Replacements in a minibinder against endoribonuclease YbeY

The target is endoribonuclease YbeY from Burkholderiaceae.

Target sequence: MNKLPSIELQYASAALKNKVMSIASEKEIGQWAKKCFTNFGRITVRFINKAEAHDLNLFFRGFDKPSNVLTFPYHSKDEAIDADIVLCMPIVCLEAKVQGKSVKDHLAHLLIHGCLHAQGHDHMSKTQTKKMEALEIKLLASIGIGNPY

Starting minibinder: DKEELKKLLKIAYKEYSKFKKLVKEFSDSSDGISEDQQEVLEELKQLLKKIYRAARNVESKGESSDEFYSLLKEFNSVLAAAEKDVASAANQ

Co-folded model of the target and the binder:
């Protein structure tokens, strides 16, 4: 019988916490993340602004722009899950508006996306992309959210 | 405090970027990056990820800054040794 990871939520500011809480409860966000995993471990979901997202994306990925979500795995393949999923809320909100999605649906999608990356899923090829997108669609459906693709 | 940790983290980012650029410039003037240099670059990057986590845990969880400074000390030690190795190779 598999145990699920513990989920910790962090906010870079009180304003970010208030914004996220207006979109979804901490319990809901924790449940979304837990659905992605079958292993023991620790997942930290951190909500940040554009400045921190820009610094992280530039330094760790080499892109001079903020990213919507970044995943930092700290575990090796045979170890318990230990990862950070870092979400840039201004970008999440902007993308939801541009794509005509609710912010809640888009946030859930990006969190699930980051959680799959923490497990070693990738989208470097068309085959990997289709597989990862299929998992995302299935997980989103399990929480009542339609196909984002 | 947390502003001090942010400043130190940005300095560490810059030092890593300078060293990575130095290694790339050295490899362009020789027959490539050595396996040892590749391993050190990855070790430094992993240390920086842990330093970032330690900094945010001080900010968000009220943890002691001891882990942040211990990891930063390790990063600086690994970096200094790696810089000496590159300097020695450049003088051959």
């Amino acid at each position: 019988m598999n145990k699920l990871p513990s989920i910790e939520l962090q906010y870079a500011s009180a304003a970010l916490k208030n914004k996220v809480m207006s979109i979804a409860s901490e319990k809901e966000i924790g449940q979304w993340a837990k659905k992605c995993f079958t292993n023991f471990g620790r997942i930290t979901v951190r909500f940040i602004n554009k400045a921190e997202a820009h610094d992280l994306n530039l330094f760790f990925r080499g892109f001079d722009k903020p990213s919507n979500v970044l995943t930092f795995p700290y575990h090796s393949k045979d170890e318990a899950i230990d990862a950070d999923i870092v979400l840039c809320m201004p970008i999440v909100c902007l993308e939801a508006k541009v794509q005509g999605k609710s912010v809640k649906d888009h946030l859930a999608h990006l969190l699930i996306h980051g959680c799959l990356h923490a497990q070693g899923h990738d989208h470097m090829s068309k085959t990997q992309t289709k597989k990862m997108e299929a998992l995302e669609i299935k997980l989103l459906a399990s929480i009542g959210i339609g196909n984002p693709y | 405090d947390k502003e001090e940790l942010k400043k130190l983290l940005k300095i560490a980012y810059k030092e890593y970027s300078k060293f990575k650029k130095l290694v790339k410039e050295f490899s362009d003037s020789s027959d490539g990056i050595s396996e040892d240099q590749q391993e050190v670059l990855e070790e430094l990057k992993q240390l920086l990820k842990k330093i970032y986590r330690a900094a945010r845990n001080v900010e968000s969880k009220g943890e002691s800054s001891d882990e942040f400074y211990s990891l930063l000390k390790e990063f600086n030690s690994v970096l200094a040794a790696a810089e000496k190795d590159v300097a020695s190779a450049a003088n051959q």

All structures and binding effects described here are inferred by computation, and none has been measured.

1. The first candidate changes K to M at position 45 and R to F at position 53, both in the binder's second helix. Predicted affinity is far lower than for the starting design, with no reliable bound structure. Originally, K45 lies against target F60 and hydrogen-bonds to its backbone, while R53 rests on target Y74 and forms a salt bridge with target D82. Neither new side chain can make those polar interactions, which may explain the loss. The starting design remains the current lead.

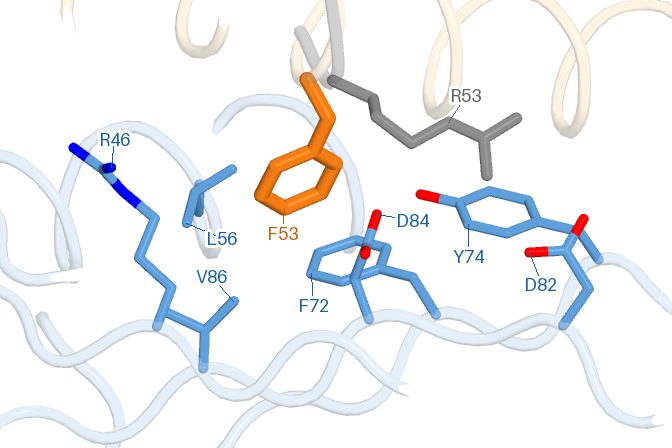
R to F at binder position 53, near target Y74, D82 and D84, with the old side chain gray, the new one orange and target residues blue. In every panel, a dashed line is a polar contact in that particular model; the description keeps to bonds found in a majority of the models.

2. Changing Y to L at position 16 and R to I at position 56 is predicted to diminish binding greatly, and the complex cannot be modelled with confidence. Y16, in the first helix, only grazes target F59. R56, in the second, lies across Q10, T44 and R46 on the target's strands, hydrogen-bonding to Q10 and pairing with target D84. Short, nonpolar isoleucine on this polar surface is the likelier cause.

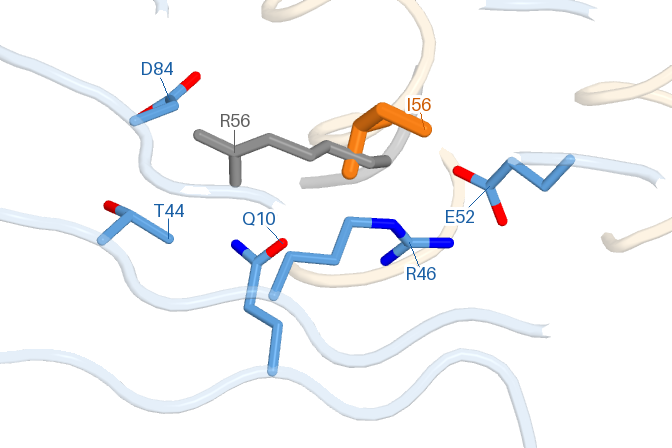
R to I at binder position 56, with target Q10, T44, R46 and D84.

3. With K to V at position 45 and S to D at position 60, the candidate is a much poorer predicted binder and has no dependable placement on the target. Binder S60 had fitted against target Q10 and hydrogen-bonded to target R46. Aspartate might seem a natural partner for that arginine, but it is larger and costlier to shield from water. Valine also forfeits the hydrogen bond from K45, so either replacement could be responsible.

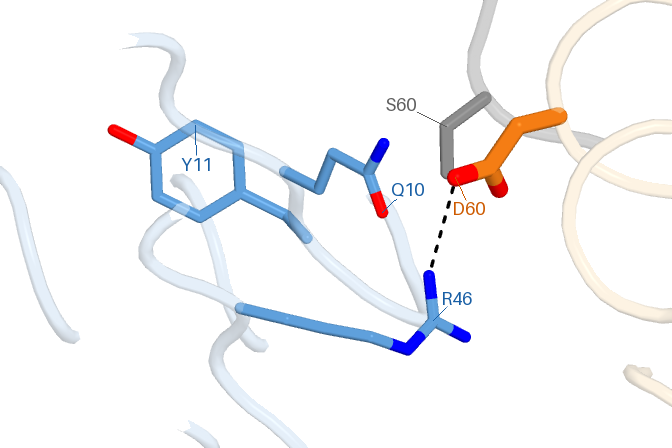
S to D at binder position 60, beside target Q10, Y11 and R46.

4. The pair Y to F at position 16 and K to M at position 49 is computed to be favorable. F16 stays at the fringe of target F59. K49 had packed against target F60; M49, in the second helix, also reaches target F72, P73 and Y74, and keeps the main-chain hydrogen bond to Y74. A flexible, uncharged side chain suits this cluster of rings and plausibly supplies the gain, even as binder K45 loses its hydrogen bond and binder Y52 leaves target F72. Both replacements enter the current lead.

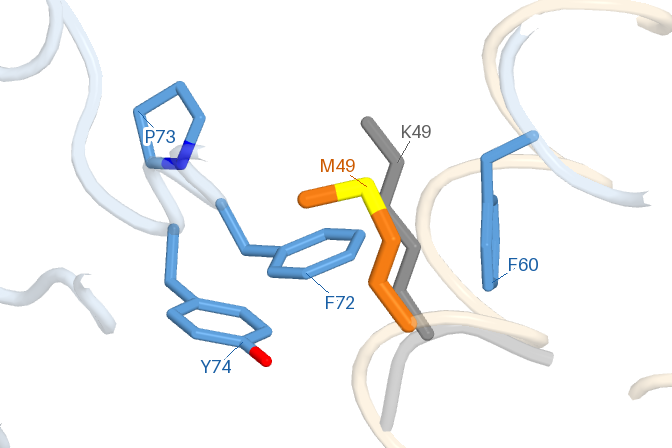
K to M at binder position 49, among target F60, F72, P73 and Y74.

5. Next come M to E at position 49, R to M at position 56 and N to Q at position 57. Predicted affinity falls sharply, and no credible complex emerges. Glutamate brings a charge to the nonpolar patch that M49 occupied, while methionine cannot reproduce the salt bridge from R56 to target D84. Glutamine lengthens a side chain that already hydrogen-bonded to target Q10. Any of the three could contribute.

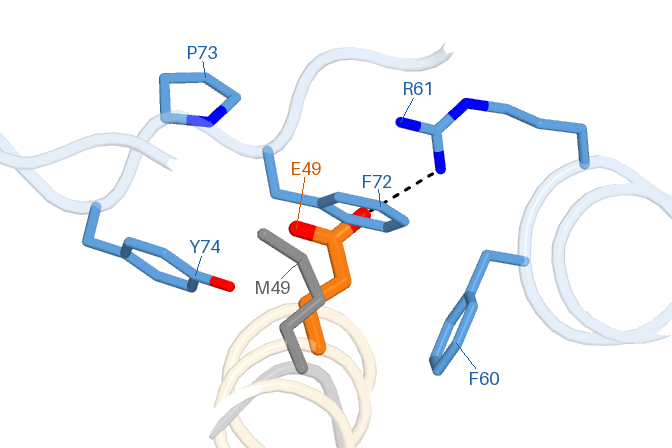
M to E at binder position 49, with target F60, F72, P73 and Y74.

6. Replacing Q with K at position 46 and K with M at position 61 gives a poorer predicted binder. In the second helix, Q46 had brushed target P73 and Y74, whereas K46 finds no lasting partner. K61 had formed a salt bridge with target E8, which M61 scarcely reaches. The binder also loses its K10 salt bridge to target D55 and hydrogen bonds to target R46 and Q10. The result is consistent with a preference for positive charge opposite E8.

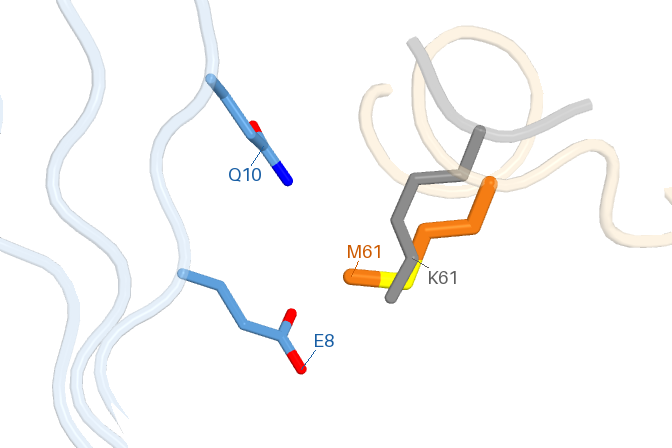
K to M at binder position 61, near target E8 and Q10.

7. For F to W at position 16 and K to R at position 61, predicted binding is essentially unchanged. The larger ring still makes only glancing contact with target F59. R61 preserves the salt bridge to target E8 but approaches the like charge of target R42. Either basic residue appears able to serve here, and the current lead is kept.

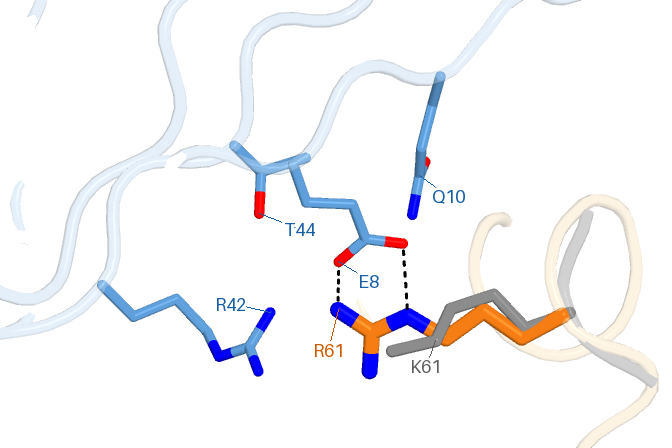
K to R at binder position 61, with target E8, Q10, R42 and T44.

8. The combination of K to F at position 45, M to V at position 49 and K to V at position 50 is computed to be strongly unfavorable, leaving the binding mode unresolved. In the current lead these residues cover target F60 and the stretch from F72 to Y74, with K50 against Y74. Valine has less reach than methionine or lysine and is less suited to a helix. Added hydrophobicity alone seems insufficient at this patch.

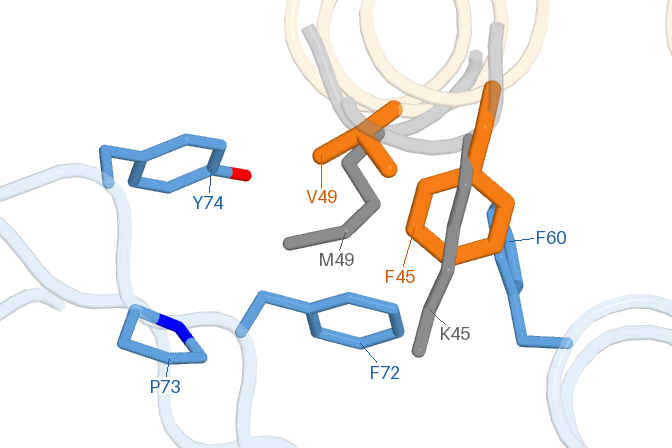
M to V at binder position 49 and K to F at position 45, near target F60, F72, P73 and Y74.

9. This candidate carries F to G at position 16, Y to L at position 52 and R to Y at position 56. Its predicted affinity is lower. Binder Y52, in the second helix, had hydrogen-bonded to target R46 and E52; L52 makes only nonpolar contacts, with target L56 and F60. Y56 packs against target R46 and hydrogen-bonds to target E52, but gives up Q10 and D84. The new contacts apparently fail to repay the lost polar network, and glycine may also loosen the first helix.

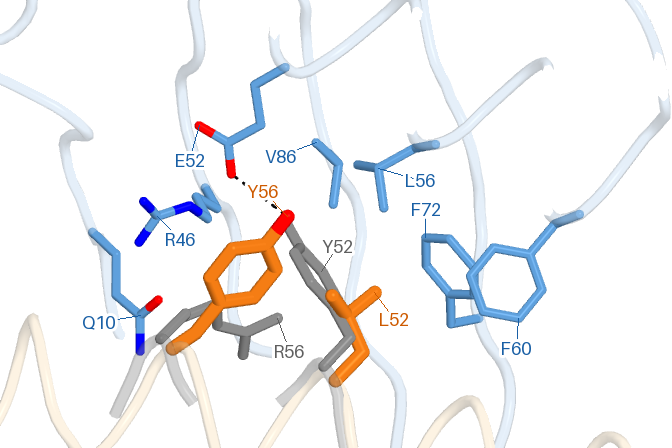
R to Y at binder position 56 and Y to L at position 52, with target Q10, R46, E52, L56 and F60.

10. Changing K to L at position 10 and A to W at position 55 is predicted to boost binding. In the first helix, L10 gives up the salt bridge to target D55 and hardly contacts it. In the second, W55 lightly touches target R46 and E52, where alanine had no stable contact. Elsewhere, binder K14 settles against target F59 and binder R53 gains a salt bridge to target D84. These indirect changes may matter, since the new side chains' own contacts explain little. The candidate becomes the current lead.

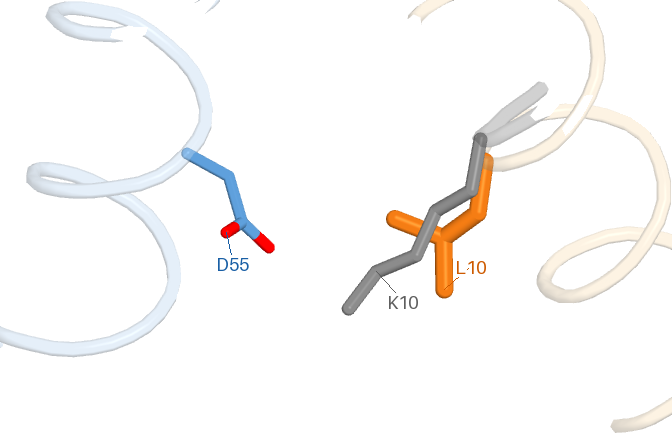
K to L at binder position 10, opposite target D55.

11. With K to E at position 45, K to N at position 50 and S to A at position 70, the design is a better predicted binder. E45 still packs against target F60 and adds a salt bridge to target R61, so the charge reversal is a plausible source of the gain. N50 stays on target Y74, and position 70, in the third helix, remains off the interface. Binder K6 now pairs with target D55 and binder R56 hydrogen-bonds to target T44, while the R53 bridge to target D84 lapses. All three replacements carry forward.

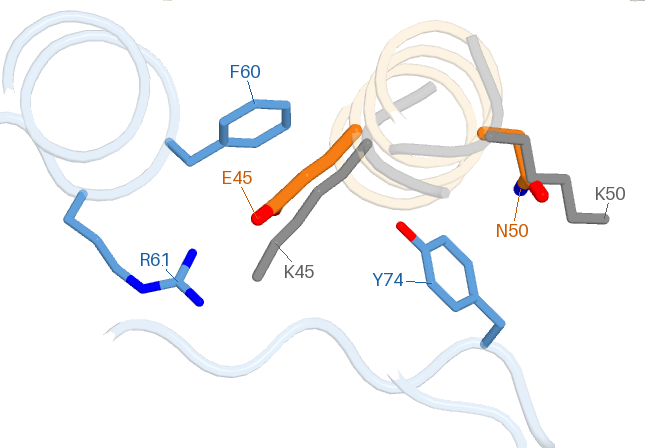
K to E at binder position 45 and K to N at position 50, with target F60, R61 and Y74.

12. Replacing L with V at position 10 and Y with I at position 52 is predicted to diminish binding severely, with no trustworthy model of the complex. L10 had little contact to lose, but Y52 lay on target L56 while hydrogen-bonding to target R46 and E52. Like leucine in candidate 9, isoleucine lacks the hydroxyl for those bonds. Two more β-branched residues may also strain the helices.

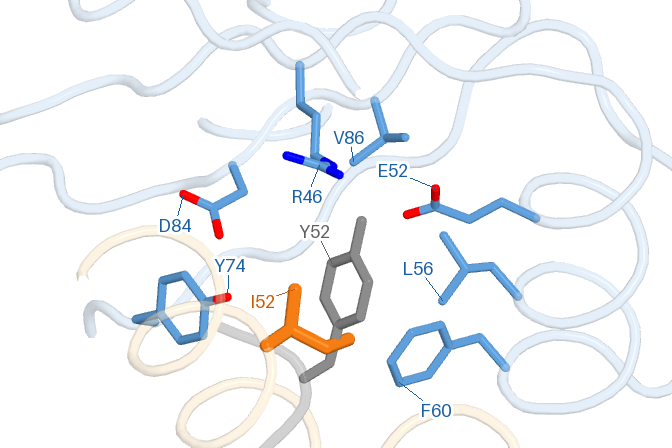
Y to I at binder position 52, near target R46, E52, L56 and F60.

13. Predicted affinity for Q to S at position 46 with R to Y at position 53 is far lower, and the binder's placement is uncertain. Q46 only skirted target P73 and Y74. Tyrosine could in principle pack against Y74 as R53 does, but cannot form its salt bridge with target D82. Together with candidate 1, this suggests that the charge matters, despite the nearby target R42.

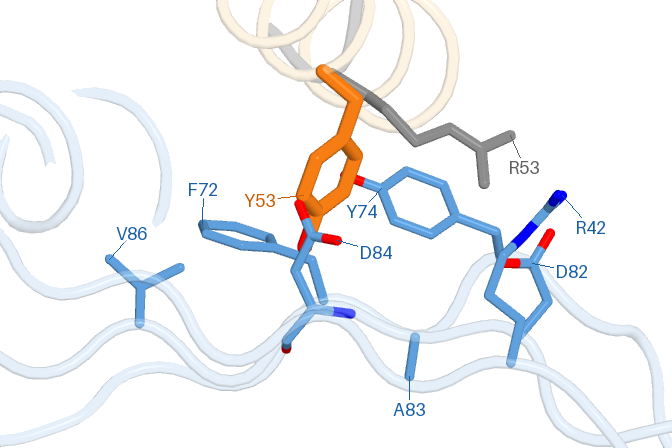
R to Y at binder position 53, laid onto the earlier design's pose, with target R42, Y74, D82 and D84.

14. The pair L to F at position 22 and L to A at position 79 is computed to be about neutral. These positions, in the first and third helices, have no persistent target contact before or after. Two hydrogen bonds drop out, from binder K20 to target F59 and from binder M49 to target Y74, without evident cost. The current lead stands.

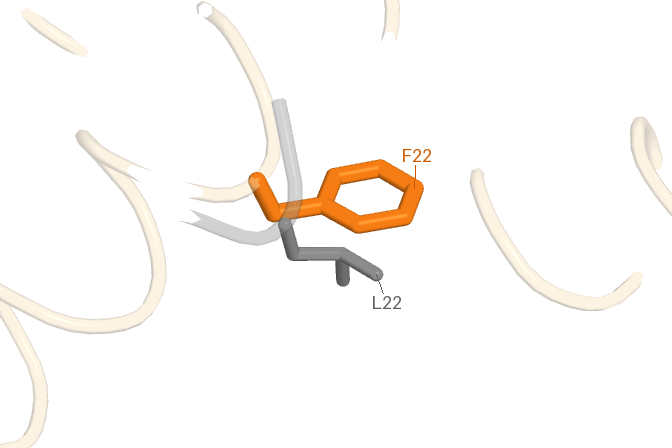
L to F at binder position 22, with no target residue close enough to be drawn.

15. Changing S to G at position 17 and N to R at position 50 is computed to be unfavorable. S17, in the first helix, had packed against target F59; glycine loses that contact and may weaken the helix. R50 lies on target Y74 much as N50 did. Binder R53 regains target D84, but K6 loses target D55 and R56 loses contacts with target Q10 and T44, so the cost may be distributed.

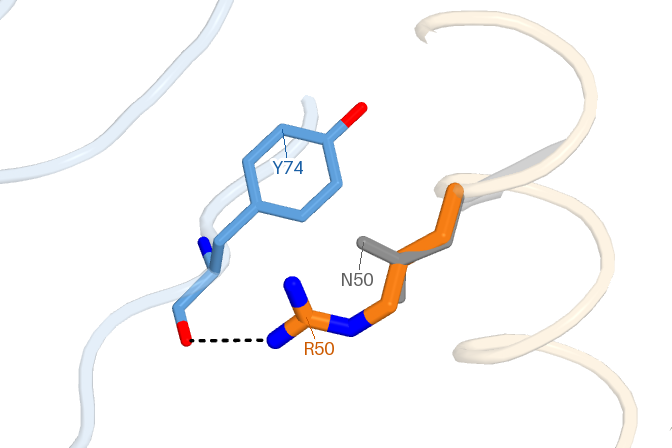
N to R at binder position 50, beside target Y74.

16. With M to I at position 49 and R to Q at position 56, the candidate is a far poorer predicted binder, lacking any convincing bound arrangement. Branched isoleucine may be unable to follow methionine across target F60, F72, P73 and Y74. Glutamine can hydrogen-bond but lacks the reach and charge with which R56 engages target D84. Neither replacement is adopted.

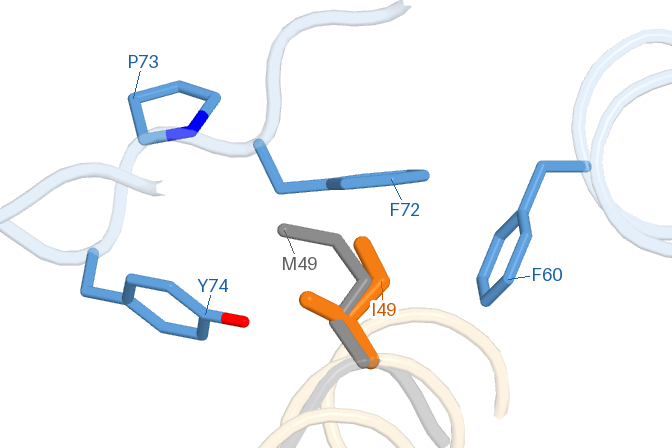
M to I at binder position 49, among target F60, F72, P73 and Y74.

The best design overall is candidate 11, which accumulates the replacements of candidates 4, 10 and 11. Its predicted affinity is far higher than that of the starting design, and its interface is modelled with confidence.

Final sequence: DKEELKKLLLIAYKEFSKFKKLVKEFSDSSDGISEDQQEVLEELEQLLMNIYRAWRNVESKGESSDEFYALLKEFNSVLAAAEKDVASAANQ

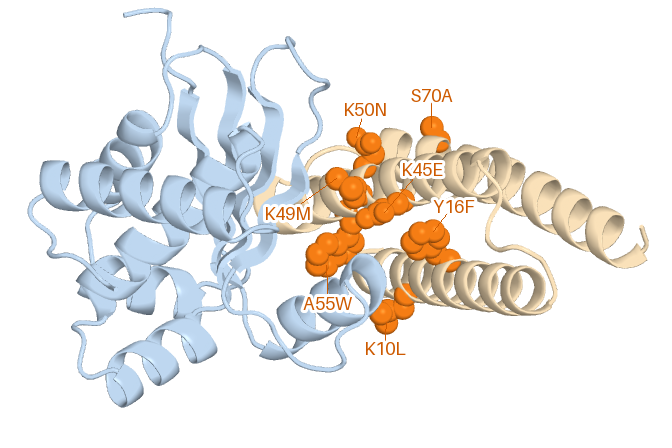
The final complex, with the target pale blue, the binder pale orange and side chains that differ from the start as orange spheres.

Because replacements were always combined, preferences at single positions remain inferences. On the target's aromatic surface, the predictions favor flexible, nonpolar M49 across F60, F72, P73 and Y74, with binder Y13 and L48 also covering F60 and N50 resting on Y74. Binder Y13, K14 and S17 surround target F59. At position 45, they favor glutamate, which can both pack on target F60 and pair with target R61.

On the polar surface, the predictions favor binder Y52, with its hydroxyl toward target R46 and E52, and arginines at 53 and 56 for target D82 and D84. They also favor retaining compact, polar N57 and S60 near target Q10, and a basic residue at 61 for target E8. At the margin, binder W55 lies on target E52 and K6 pairs with target D55.

The predictions argue against removing the charge at binder positions 53, 56 or 61, aliphatic residues at 52, charged or β-branched residues at 49, nonpolar residues at 45, and glycine at 16 or 17.